Mutations in a nanobody designed against a fish C-type lectin domain

The starting design was a 125-residue nanobody, modelled with its CDR1 and CDR3 loops against a C-type lectin domain-containing protein from Acanthomorphata.

Target sequence: EERADVEEAQAPDKQLFLCVSPVRFSFCPDGWFKHGARCFRFVNSPMSWHNAEEYCNSLGAQLPSASNPSEYRFLQQLTQTASQTTAWLGGFYLQSRWMWIDRQGFYYANWYSQATATSYPCIYLNSNKGWSNANCNTNLRFICSVSPGSC

Starting nanobody: QVQLVESGGGSVQAGGSLRLSCAASGKISSVLQYGWFRQAPGKEREGVAALNVDSGKPYYADSVKGRFTVSLDNAKNTVYLQMNSLKPEDTALYYCAASEASFNGFDPKIEYDYWGQGTQVTVSA

Numbering is sequential along each chain. In the nanobody's CDR1, K27 rested on target S83, the S30 backbone hydrogen-bonded to target R141, and L32 lay against target P46 and R141. In CDR3, E100 hydrogen-bonded to the side chains and backbone of target T85 and T86. Nanobody A101 and F103 touched target L140 and N137, respectively, S102 paired backbones with target N139, and E111 hydrogen-bonded to target Y124.

All structures and effects were computed, and none was measured experimentally. Each mutant was compared with the working design, the best obtained up to that point. Mutations always refer to the nanobody.

1. K109G, in CDR3, was favored by the calculation and became the working design. The lysine had only grazed target Y120, and the glycine held no steady contact. Nanobody S102 gained a hydrogen bond to target N139, while L32 and F103 lost their packing on target R141 and N137. Removing a long side chain may have let the loop settle closer.

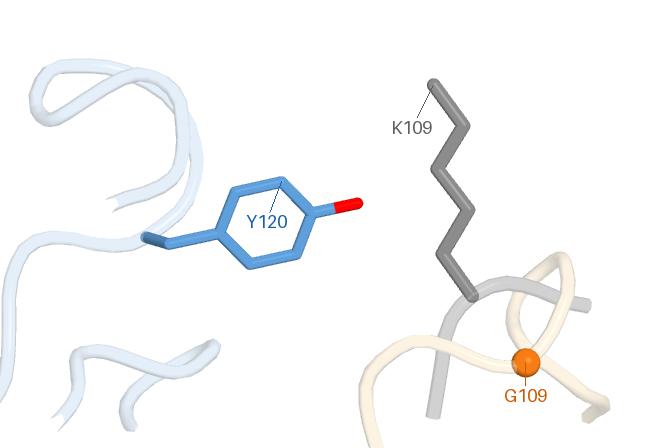
K109G beside target Y120, with the old side chain gray, the new one orange and target residues blue. The close-ups each come from a single predicted structure, whose polar contacts are dashed; the text goes by what most predictions agree on, which may be fewer bonds.

2. G56D, in CDR2, left the prediction essentially unchanged and was not retained. Neither residue engaged the target, so the added charge had no evident partner. Elsewhere, nanobody I110 gained packing against target T138.

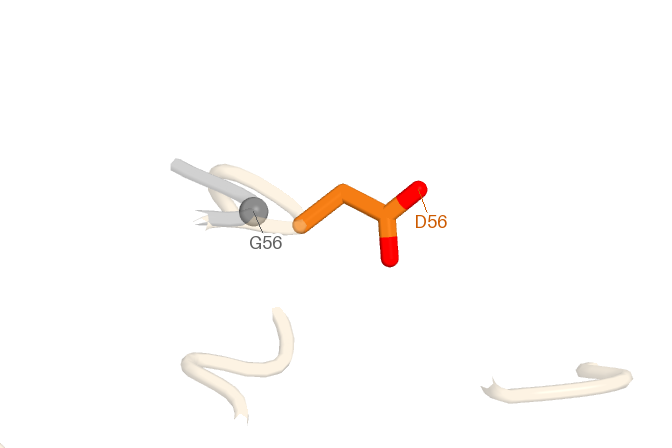
G56D, with no target residue near enough to draw.

3. V31L, in CDR1, came out far behind in the prediction. Neither valine nor leucine made a lasting contact, so the contacts did not explain the loss.

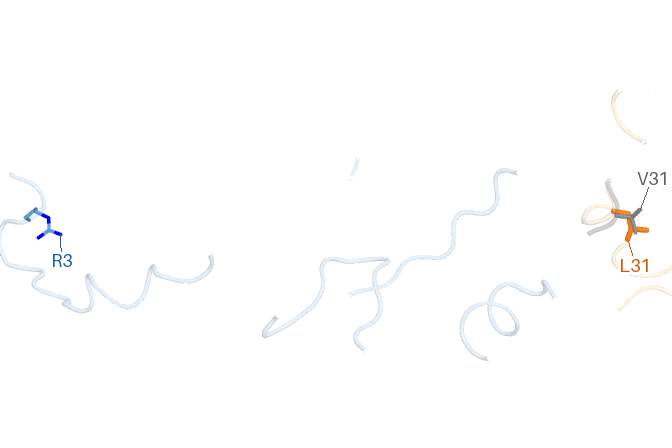
V31L with target R3.

4. The calculation strongly disfavored L32G, also in CDR1. The leucine had packed against target P46, and the mutant could not be placed with confidence. Loss of a hydrophobic contact, added loop flexibility, or both may have been responsible.

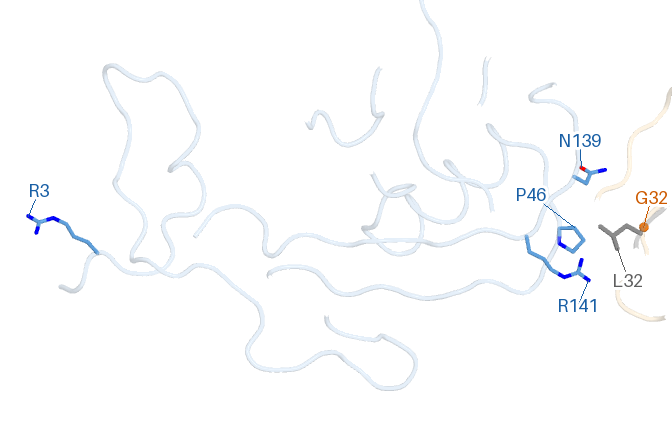
L32G with target R3, P46, N139 and R141.

5. F103Y and D113Q, both in CDR3, together came out ahead and were carried forward. Where phenylalanine had brushed target T138, tyrosine lay against target N135 and N137, a polar surface that plausibly suited its hydroxylated ring. Position 113 remained peripheral, trading faint contact with target T86 and N126 for faint contact with T85 and T86. Nanobody S102 lost the bond it had gained to target N139. Neither mutation could be credited alone.

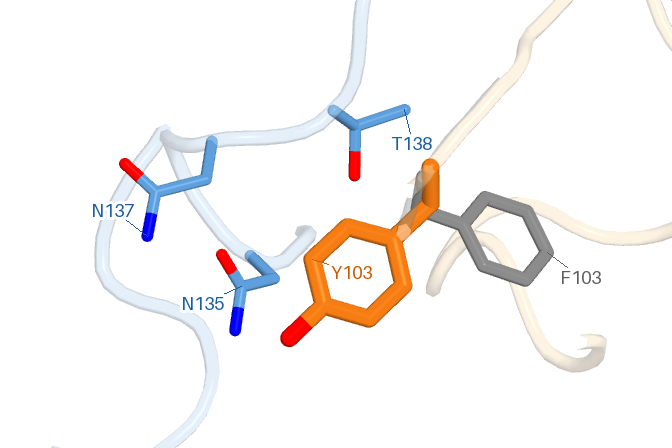
F103Y with target N135, N137 and T138.

6. E100Y, in CDR3, was heavily disfavored. The glutamate had packed on target Q84 and T85 and hydrogen-bonded to both the backbone and side chains of T85 and T86. Tyrosine merely rested on T86, apparently unable to replace a carboxylate that could accept several hydrogen bonds at once.

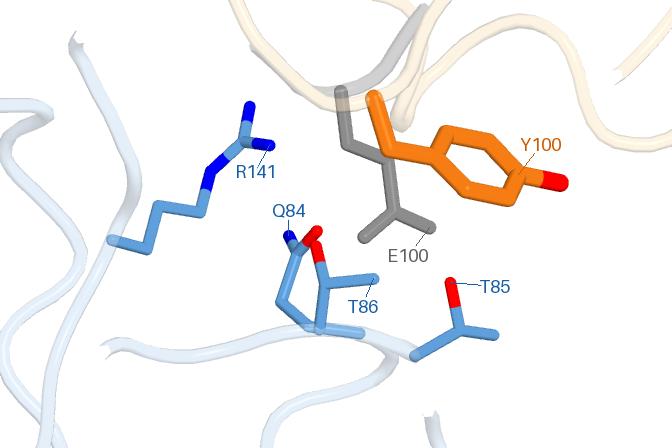
E100Y with target Q84, T85, T86 and R141.

7. Y103R with Y114L, both in CDR3, came out about level, and neither was kept. Arginine lay on target N137 and T138 instead of N135 and N137, and position 114 lost a marginal contact with target T85. Nanobody L32 regained target R141, and S102 its bond to target N139. Neither tyrosine appeared essential, although opposing effects could have cancelled.

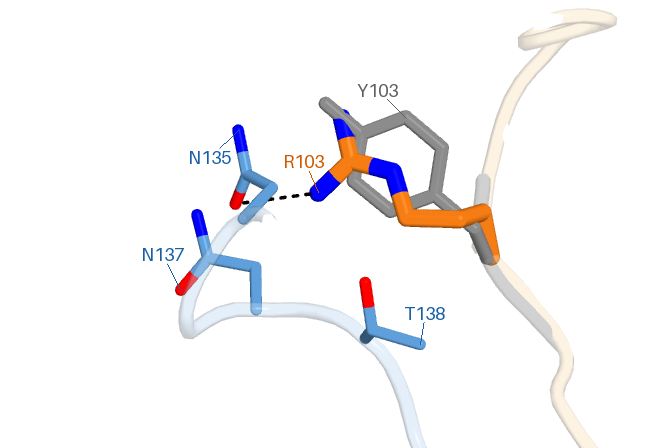
Y103R with target N135, N137 and T138.

8. With E100V, the prediction fell far behind. Valine touched target T86, but its nonpolar side chain could make none of the glutamate's hydrogen bonds. Added contacts from nanobody L32, A101 and S102 to target R141, L140 and N139, respectively, did not compensate.

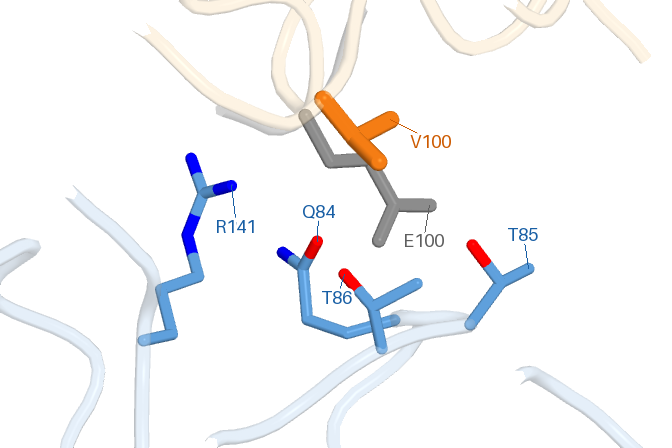
E100V with target Q84, T85, T86 and R141.

9. P108F, in CDR3, made no appreciable difference to the calculation and was set aside. The proline backbone had hydrogen-bonded to target T138, whereas phenylalanine found no steady partner. That bond therefore seemed dispensable.

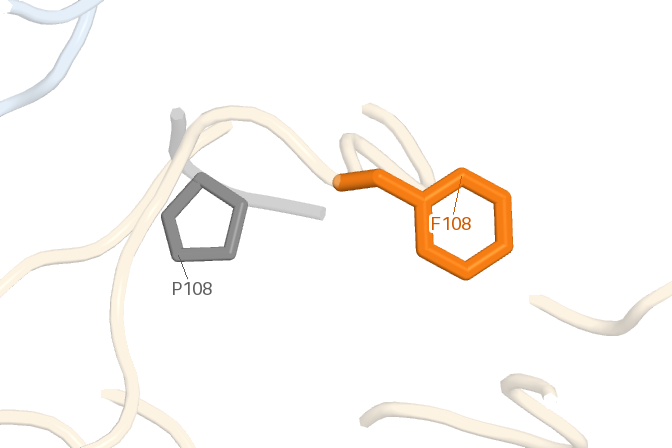
P108F, with the old binder overlaid on the new pose and no target residue near enough to draw.

10. A101F, in CDR3, was disfavored by a wide margin. Alanine had lightly touched target T138, N139 and L140, while phenylalanine reached W88, Y124, A134, T138 and L140. Nanobody S102 gained a bond to target N139, but E100 lost its packing on target T85 and Y103 its packing on target N135. Despite its many contacts, the ring probably wedged its neighbors out of position.

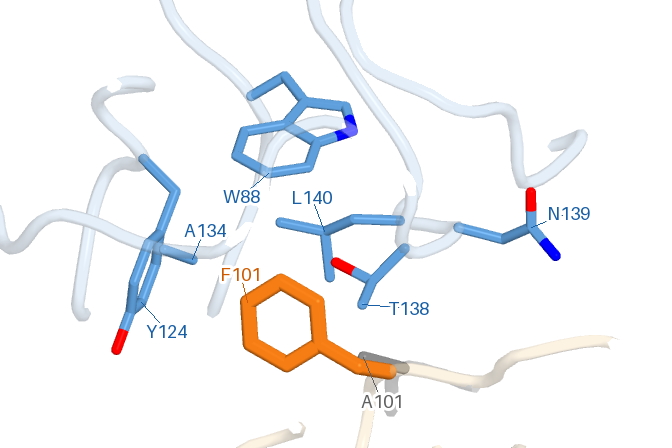
A101F with target W88, Y124, A134, T138, N139 and L140.

11. E100N came out behind the working design. Asparagine kept a hydrogen bond to target T85 and made one through its backbone to target R141, but lost the bonds to T86 and to the T85 backbone. A shorter, neutral amide seemed a partial substitute at best, consistent with a smaller penalty than for tyrosine or valine.

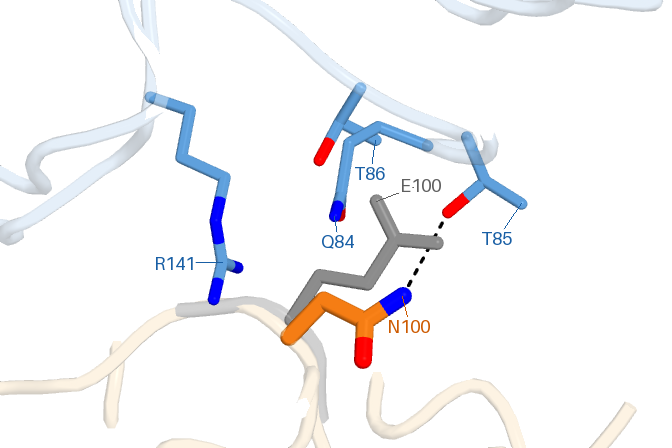
E100N with target Q84, T85, T86 and R141.

12. The calculation disfavored the CDR1 pair S30G and L32A. Glycine preserved the backbone bond to target R141, but alanine only skimmed target P46 and R141, giving up the leucine's packing on P46. New bonds from the nanobody's E100 backbone to target R141 and from S102 to target N139 did not offset the change. The result agreed with L32G, although S30G may have contributed.

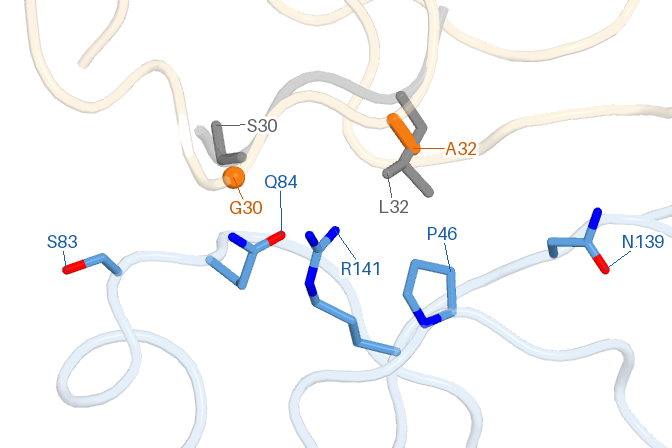
S30G and L32A with target P46, S83, Q84, N139 and R141.

13. G109F fell far behind in the prediction. The glycine of the working design lay lightly against target Y120, N133, A134, N135 and T138, whereas phenylalanine held no stable contact. Nanobody Y103 lost its packing on target N135, while K27 gained packing on target S83. The site probably had too little room for a ring.

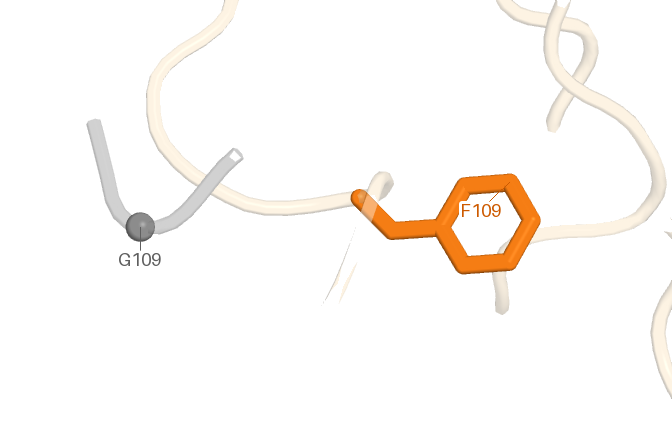
G109F, with the old binder overlaid on the new pose and no target residue near enough to draw.

14. Y103V was neither favored nor disfavored, and tyrosine was retained. Valine rested on target T138 in place of the tyrosine's contacts with N135 and N137. Position 103 thus appeared to tolerate quite different side chains.

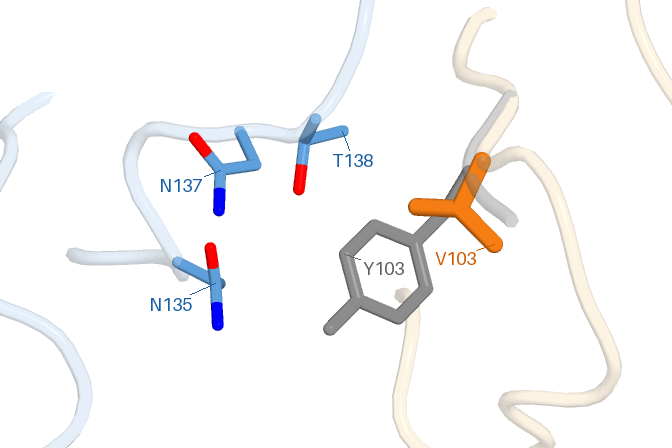
Y103V with target N135, N137 and T138.

15. P108S came out ahead and entered the working design. In place of the proline's backbone bond to target T138, serine paired backbones with target N135 and packed on T138. Nanobody Y103 also gained target T138, and L32 regained target R141. Serine has a backbone NH and a flexibility that proline lacks, but since phenylalanine had brought no gain, its small size probably mattered too.

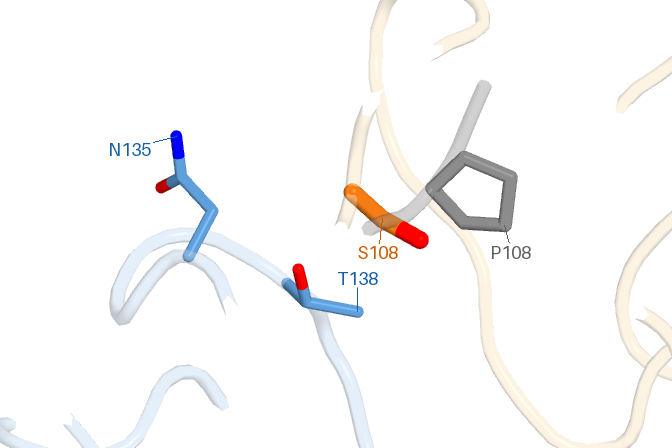
P108S with target N135 and T138.

16. D107S combined with G109R, both in CDR3, was disfavored. The aspartate had grazed target Y120 and N135, and the glycine target Y120, Y124, N133 and A134. Neither replacement kept a steady contact, and nanobody S108 lost its packing on target T138. Crowding at 109 would fit the lysine and phenylalanine results, but the two mutations were not separated.

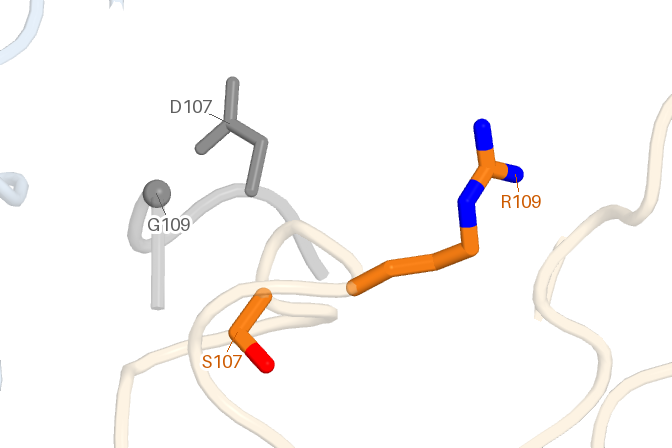
G109R and D107S, with the old binder overlaid on the new pose and no target residue near enough to draw.

17. For D107Y, the prediction came out behind. Tyrosine packed against target Y120, which aspartate had scarcely reached, and the nanobody's G109 backbone bonded to target Y124. However, L32 lost its packing on target R141 and Y103 on target N137, suggesting that the new aromatic contact shifted the rest of the interface.

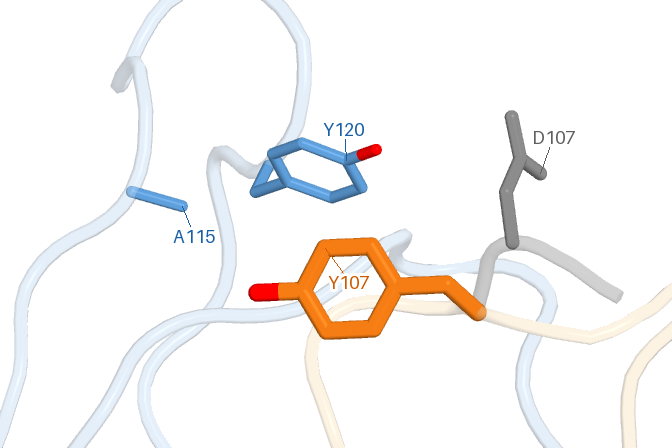
D107Y with target A115 and Y120.

18. S108Q was disfavored by the calculation. The serine's backbone pairing with target N135 and its packing on T138 gave way to a glancing contact with Y120. As with phenylalanine, the larger side chain seemed to prevent a close approach.

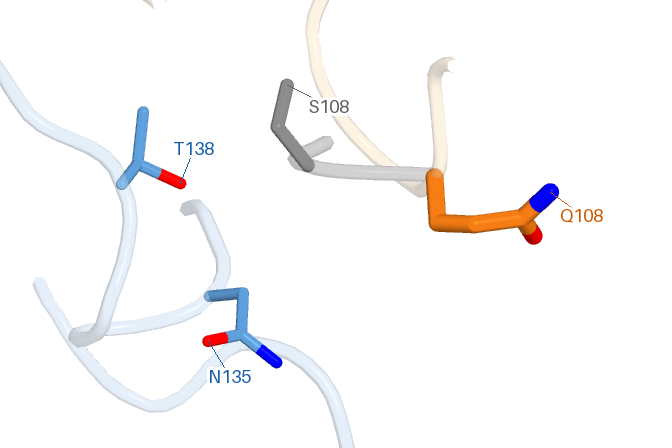
S108Q with target N135 and T138.

The best design overall was mutant 15, carrying F103Y, P108S, K109G and D113Q. It came out far ahead of the start, with a confidently predicted interface.

Final nanobody: QVQLVESGGGSVQAGGSLRLSCAASGKISSVLQYGWFRQAPGKEREGVAALNVDSGKPYYADSVKGRFTVSLDNAKNTVYLQMNSLKPEDTALYYCAASEASYNGFDSGIEYQYWGQGTQVTVSA

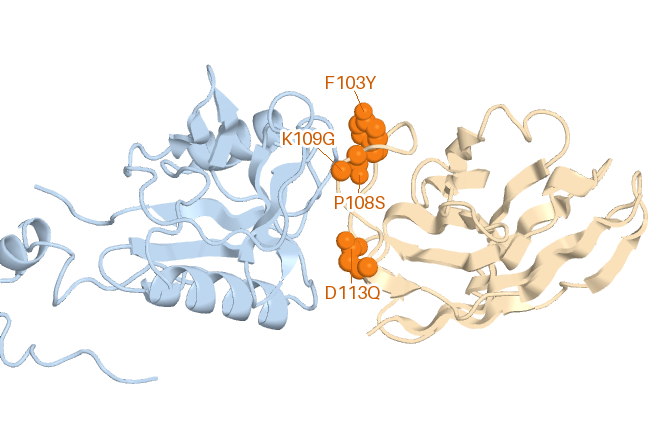
The final complex, with the target pale blue, the nanobody pale orange and side chains that differ from the start as orange spheres.

For this target, the predictions favored a glutamate at nanobody position 100, hydrogen-bonded to target T85 and T86; aromatic, aliphatic and amide replacements all fell behind. In CDR1 they favored leucine at 32 against target P46 and R141, and valine over leucine at 31. The backbones of nanobody S29 and S30 bonded to target R141, and S30 also bonded to target S83 and Q84.

Along the target's N133–L140 stretch, the predictions favored close backbone contact and small side chains: alanine at nanobody 101, serine at 108 and glycine at 109. Nanobody S102 and S108 paired backbones with target N139 and N135, respectively, and I110 packed on target Y124, A134 and T138. Nanobody Y103 hydrogen-bonded to target N135, although that position was permissive. The changes to avoid, by these calculations, were replacing E100, shortening L32, and adding bulk at 101 or 107–109, even where a larger side chain made new contacts.